# Editing an antibody against a head-tail adaptor protein

The target is the head-tail adaptor protein from Streptosporangiaceae: MSQWRVLIEENVGSANGKEWRVSDIYEVKGERAEARSIAYELAVRHQPQHPMNQGTRSVYRISDDEYLTTIKGATAKYHYRVVVAELLTLDASEELS

The starting antibody Fv, numbered sequentially along each chain, is: VH: QVQLVQSGAEVKKPGSSVKVSCKASGGTRSPLFISWVRQAPGQGLEWMGWIAPAIDLANYAQKFQGRVIITADESSNTAYMELNSLKSEDTAVYYCAKDPDPDDDDGYPPNPLAFDIWGQGTMVTVSS VL: DIVLTQTPLSLPVSLGDQASISCRSSQSLLQSNGNTDLHWYLQKPGQSPKLLIYKVSNRASGVPDRFSGSGSGTDFTLKISRVEAEDLGVYFCSQTTPNLPYTFGAGTKLELK

All structures and outcomes here are computed rather than measured, with each effect judged by comparing predicted interfaces.

## 1. What does heavy D99N do?

Heavy D99, in CDR-H3, forms a salt bridge with target R45. The mutant ranks lower than the start. Asparagine finds no lasting contact and the pose shifts, suggesting that the negative charge helps position the antibody on the target's helix.

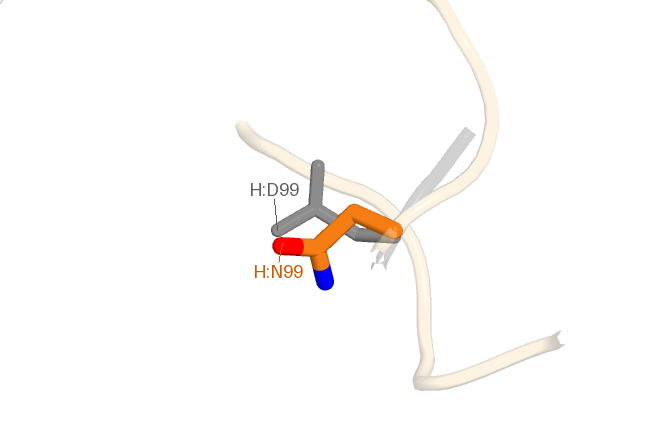
Heavy D99N, with the old binder overlaid on the new pose: old side chain gray, new orange, and no target residue (blue elsewhere) near enough to draw. Only one of the repeated predictions is pictured each time, with dashes for its possible hydrogen bonds; the text goes by what most predictions agree on, which may be fewer bonds.

## 2. How does heavy P110E fare?

Heavy P110, in CDR-H3, only grazes target Y40. The ranking hardly moves, so the start remains the best design so far. Glutamate has no steady partner, and probably neither residue adds much here.

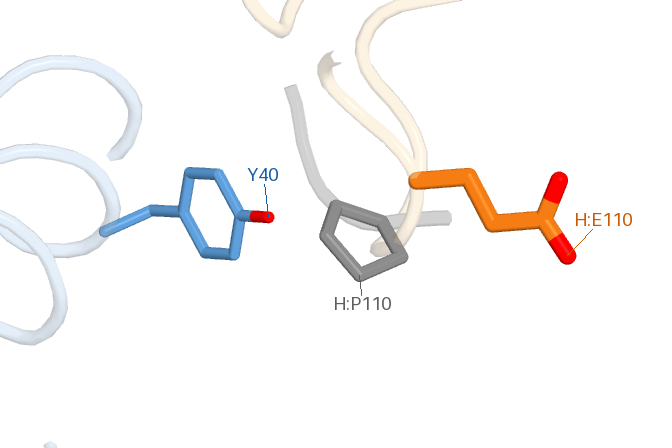
Heavy P110E beside target Y40.

## 3. What comes of heavy A54L?

In CDR-H2, heavy A54 brushes target E27, V28, K29, E34 and I38. The edit is predicted to be advantageous and is carried forward.

Leucine rests against target K29 and E34, and its backbone hydrogen-bonds to that of K29. Heavy D56 also gains a salt bridge with K29, while heavy E74 no longer sits near the like charge of target E34. The larger side chain likely fills spare room along the nonpolar stems of the target's charged residues.

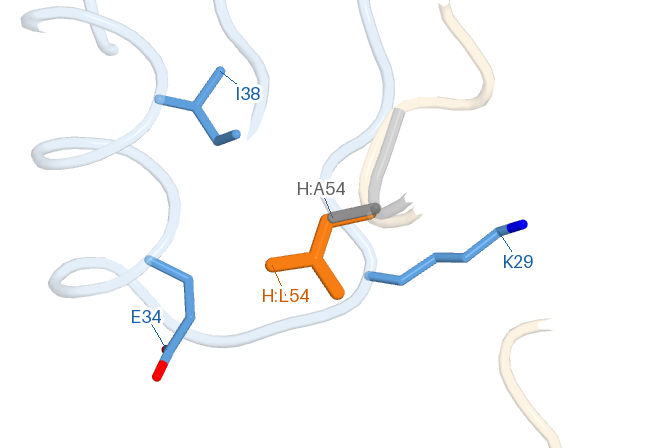
Heavy A54L with target K29, E34 and I38.

## 4. What about heavy L54P?

This edit replaces the leucine that now meets target K29 and E34. The calculation strongly disfavors it. Proline touches target E34 and I38 but loses the packing and backbone bond with K29. Its ring restricts the backbone and leaves no amide hydrogen to donate, either of which could spoil that pairing.

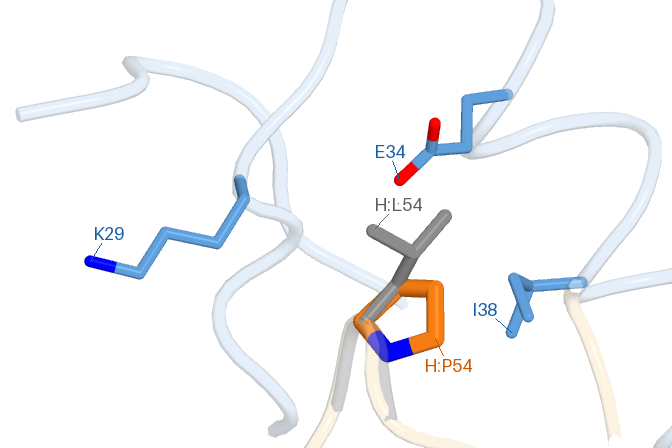
Heavy L54P with target K29, E34 and I38.

## 5. Does heavy P102S make a difference?

Heavy P102, in CDR-H3, lies against target S37, Y40 and E41. The mutant ranks about level and is not kept. Serine still meets Y40 and E41, adding a hydrogen bond to the latter that may offset the lost S37 contact.

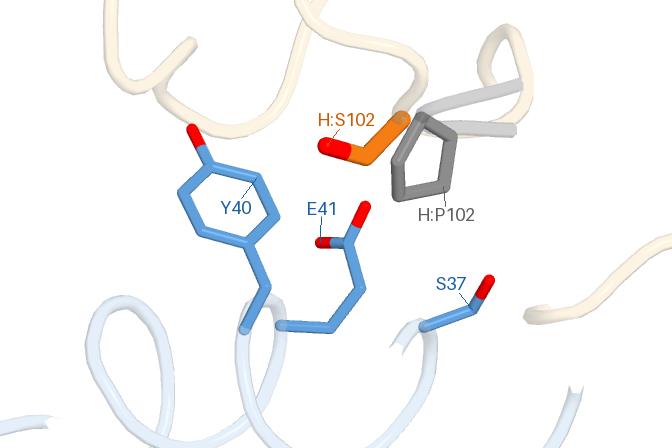
Heavy P102S with target S37, Y40 and E41.

## 6. Where does light S32G rank?

Light S32, in CDR-L1, hydrogen-bonds to target S58 and the backbone of target R57. The mutant ranks higher and becomes the best design so far. Glycine bonds backbone to backbone with R57, and light Q31 gains a hydrogen bond to that backbone too. Having no side chain may let the loop settle more closely against this strand.

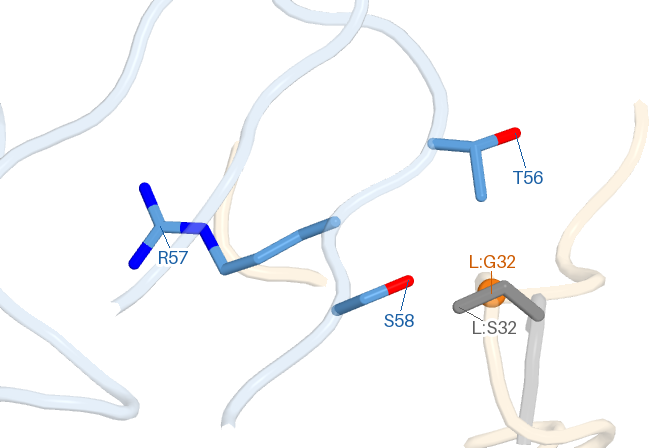
Light S32G with target T56, R57 and S58.

## 7. What happens with heavy P102H?

The proline against target S37, Y40 and E41 now becomes histidine. This is predicted to be tolerated, without a gain, so proline stays. Histidine only skims Y40 and E41; together with the serine mutant, this suggests that close packing here is dispensable.

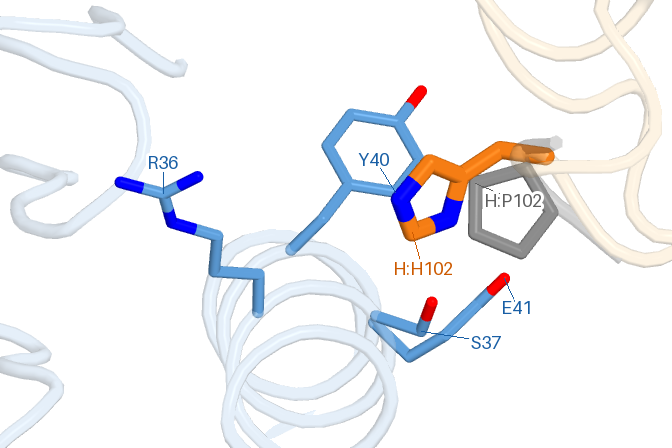
Heavy P102H with target R36, S37, Y40 and E41.

## 8. How does heavy L113F compare?

Heavy L113, in CDR-H3, lightly touches target E41, V44 and R45. The edit is predicted to be damaging. Phenylalanine presses on R45 and other contacts appear, but heavy N111 loses its hydrogen bonds to target Y40 and E41. The bulky ring may nudge the loop out of place.

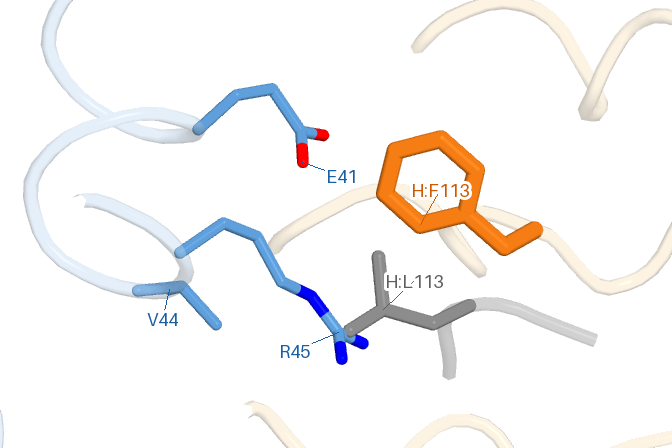
Heavy L113F with target E41, V44 and R45.

## 9. What do heavy P110M and N111Q do together?

Heavy P110 grazes target Y40, while heavy N111 packs against and hydrogen-bonds to target Y40 and E41. The ranking is essentially unchanged, and neither edit is kept. Both new residues bond to Y40 through their backbones, and glutamine retains the bond to E41, so the longer amide seems to do much the same job.

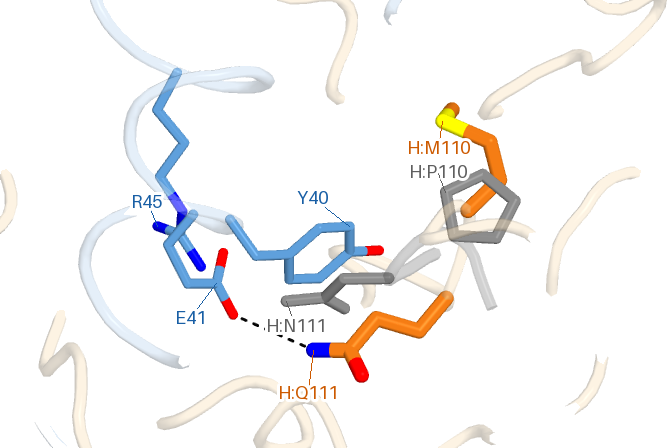
Heavy P110M and N111Q with target Y40, E41 and R45.

## 10. What is the effect of heavy I55L?

Heavy I55, in CDR-H2, sits on a hydrophobic patch formed by target Y26, V28 and I38. The mutant ranks lower. Leucine touches the same residues, so the contacts do not explain the drop. Isoleucine's branching near the backbone may suit the site better.

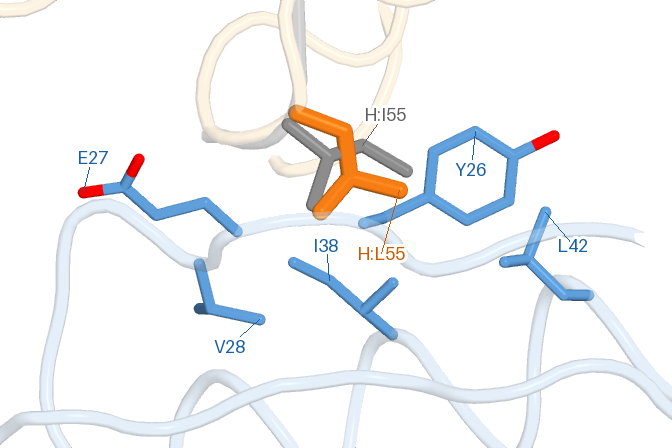
Heavy I55L with target Y26, V28, I38 and L42.

## 11. And heavy I55P?

The same isoleucine, on target Y26, V28 and I38, gives way to proline. This mutant ranks far lower. Its placement on the target is too uncertain to read contacts from, though proline plausibly distorts the loop and covers less of the patch.

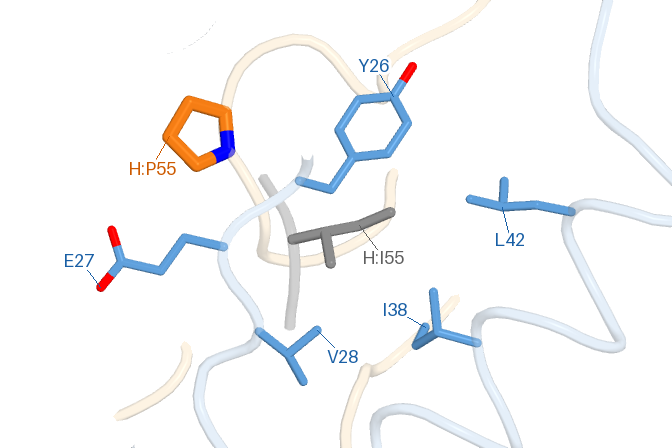
Heavy I55P, overlaid on the earlier design's pose, with target Y26, V28, I38 and L42.

## 12. How do heavy F33V and P109Y fare as a pair?

Heavy F33, in CDR-H1, rests on target E41 and R45, while heavy P109, in CDR-H3, just reaches target Y40. The calculation favors the pair, and both are carried forward.

Valine keeps the phenylalanine's partners, and tyrosine packs against Y40. Heavy L32, L54 and L113 gain contacts with target E41, I38 and V44 respectively, although heavy N111 lets go of E41. Broader packing along the helix may explain the gain, but neither edit can be credited alone.

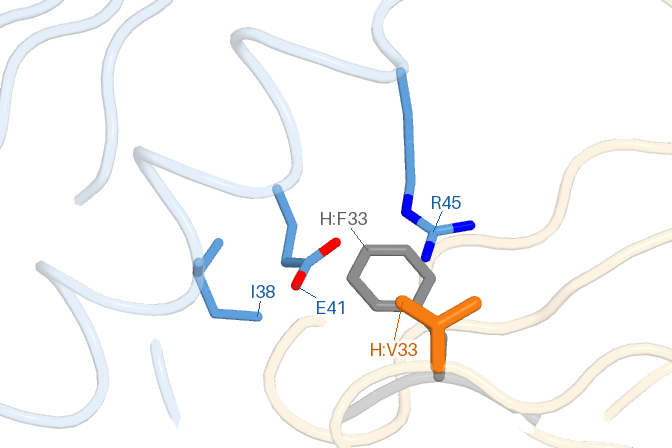
Heavy F33V with target I38, E41 and R45.

## 13. What follows from heavy L57E?

Heavy L57, in CDR-H2, leans on target Y26. The edit is predicted to be severely damaging. Glutamate holds no contact, the pose shifts, and hydrogen bonds vanish between heavy N111 and target Y40 and between light Q31 and target R57. A charged group is probably a poor substitute for leucine against an aromatic ring.

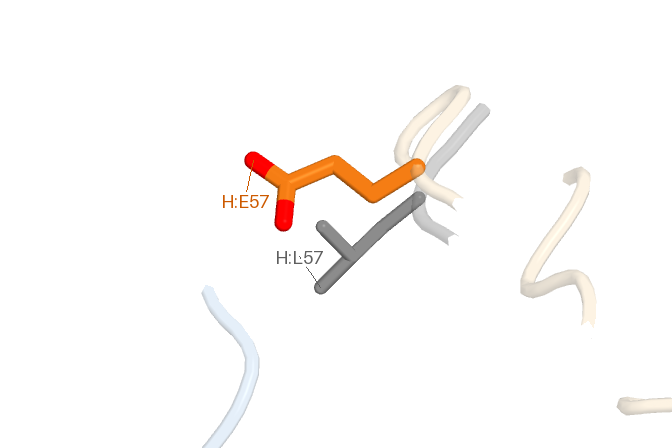
Heavy L57E, with the old binder overlaid on the new pose and no target residue near enough to draw.

## 14. What if heavy N59Y joins light G32H?

Heavy N59, in CDR-H2, brushes target Q47, and light G32 pairs with the backbone of target R57. The mutant ranks lower than the best design so far. Tyrosine packs against Q47 and histidine against target T56, but the backbone pairing is lost, as is heavy L113's contact with target V44. Losing glycine's close approach may be the cause, though the edits cannot be separated.

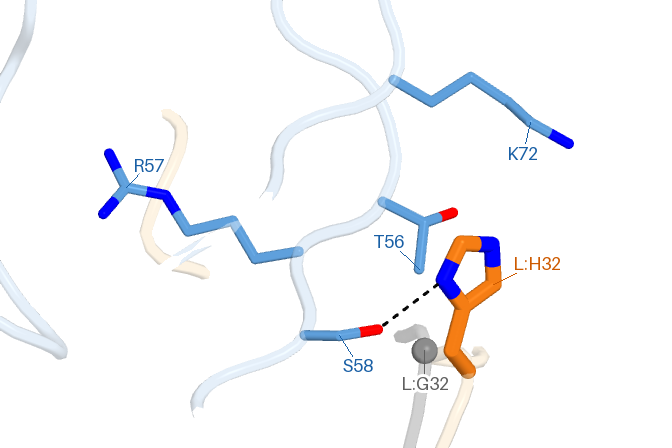
Light G32H with target T56, R57, S58 and K72.

## 15. Does heavy P112R change the picture?

Heavy P112, in CDR-H3, has no consistent target contact. The calculation is indifferent to the edit, which is left behind. Arginine reaches target Y40, and hydrogen bonds appear from heavy Y109 to target Y40 and from light Y102 to target R45. Why these bring no gain is unclear.

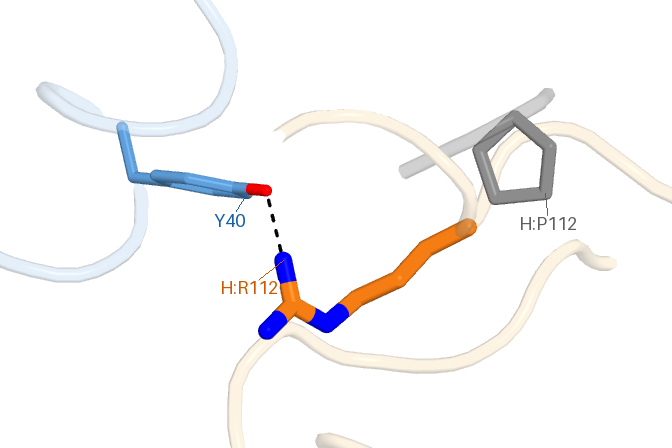
Heavy P112R beside target Y40.

## 16. Where does heavy G107S land?

Heavy G107, also in CDR-H3, lacks a steady partner on the target. The mutant ranks about the same, and glycine stays. Serine finds no partner either, so this position likely lies outside the interface.

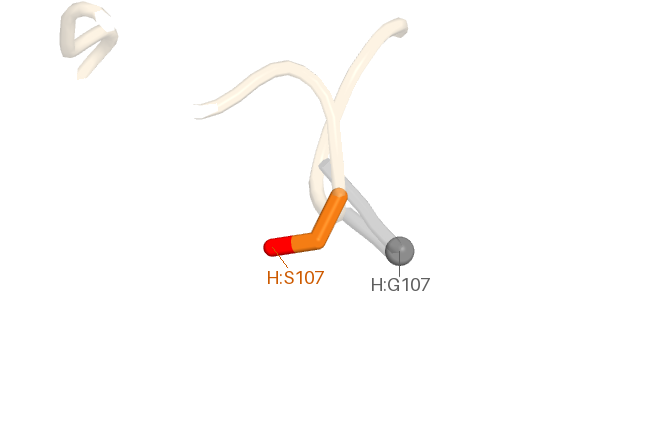
Heavy G107S, with no target residue near enough to draw.

## 17. What does heavy L54D bring?

Heavy L54 packs against target K29, E34 and I38 and bonds to the K29 backbone. The edit is disfavored by the calculation. The antibody adopts a different pose, in which aspartate makes no lasting contact. Short and charged, it probably cannot replace leucine's packing and may be repelled by E34.

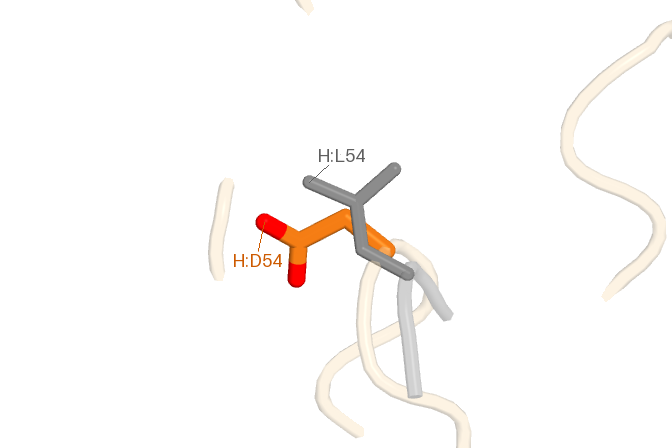
Heavy L54D, with the old binder overlaid on the new pose and no target residue near enough to draw.

## What this target wants

The best design overall is mutant 12, which carries heavy F33V, A54L and P109Y plus light S32G. It ranks far higher than the start, and its interface is confidently predicted.

Its sequence is: VH: QVQLVQSGAEVKKPGSSVKVSCKASGGTRSPLVISWVRQAPGQGLEWMGWIAPLIDLANYAQKFQGRVIITADESSNTAYMELNSLKSEDTAVYYCAKDPDPDDDDGYYPNPLAFDIWGQGTMVTVSS VL: DIVLTQTPLSLPVSLGDQASISCRSSQSLLQGNGNTDLHWYLQKPGQSPKLLIYKVSNRASGVPDRFSGSGSGTDFTLKISRVEAEDLGVYFCSQTTPNLPYTFGAGTKLELK

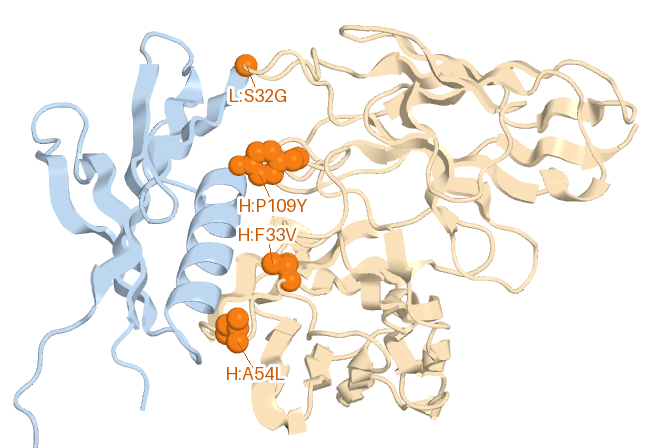
The final complex, with the target pale blue, the binder pale orange and side chains that differ from the start as orange spheres.

The predictions favor hydrophobic CDR-H2 side chains around target Y26, V28 and I38: leucine at heavy 54, isoleucine at heavy 55 and leucine at heavy 57. Beside them, heavy D56 pairs with target K29.

Along the helix, they favor a negative charge at heavy 99 facing target R45, and valine at heavy 33 combined with tyrosine at heavy 109. In the light chain, glycine at 32 suits the backbone of target R57, while the unedited CDR-L3 meets target Q47 and Q54. Heavy 102, 107, 110, 111 and 112 tolerate the edits tried.

The predictions argue against proline at heavy 54 or 55, acidic residues at heavy 54 or 57, asparagine at heavy 99, phenylalanine at heavy 113, and even leucine at heavy 55.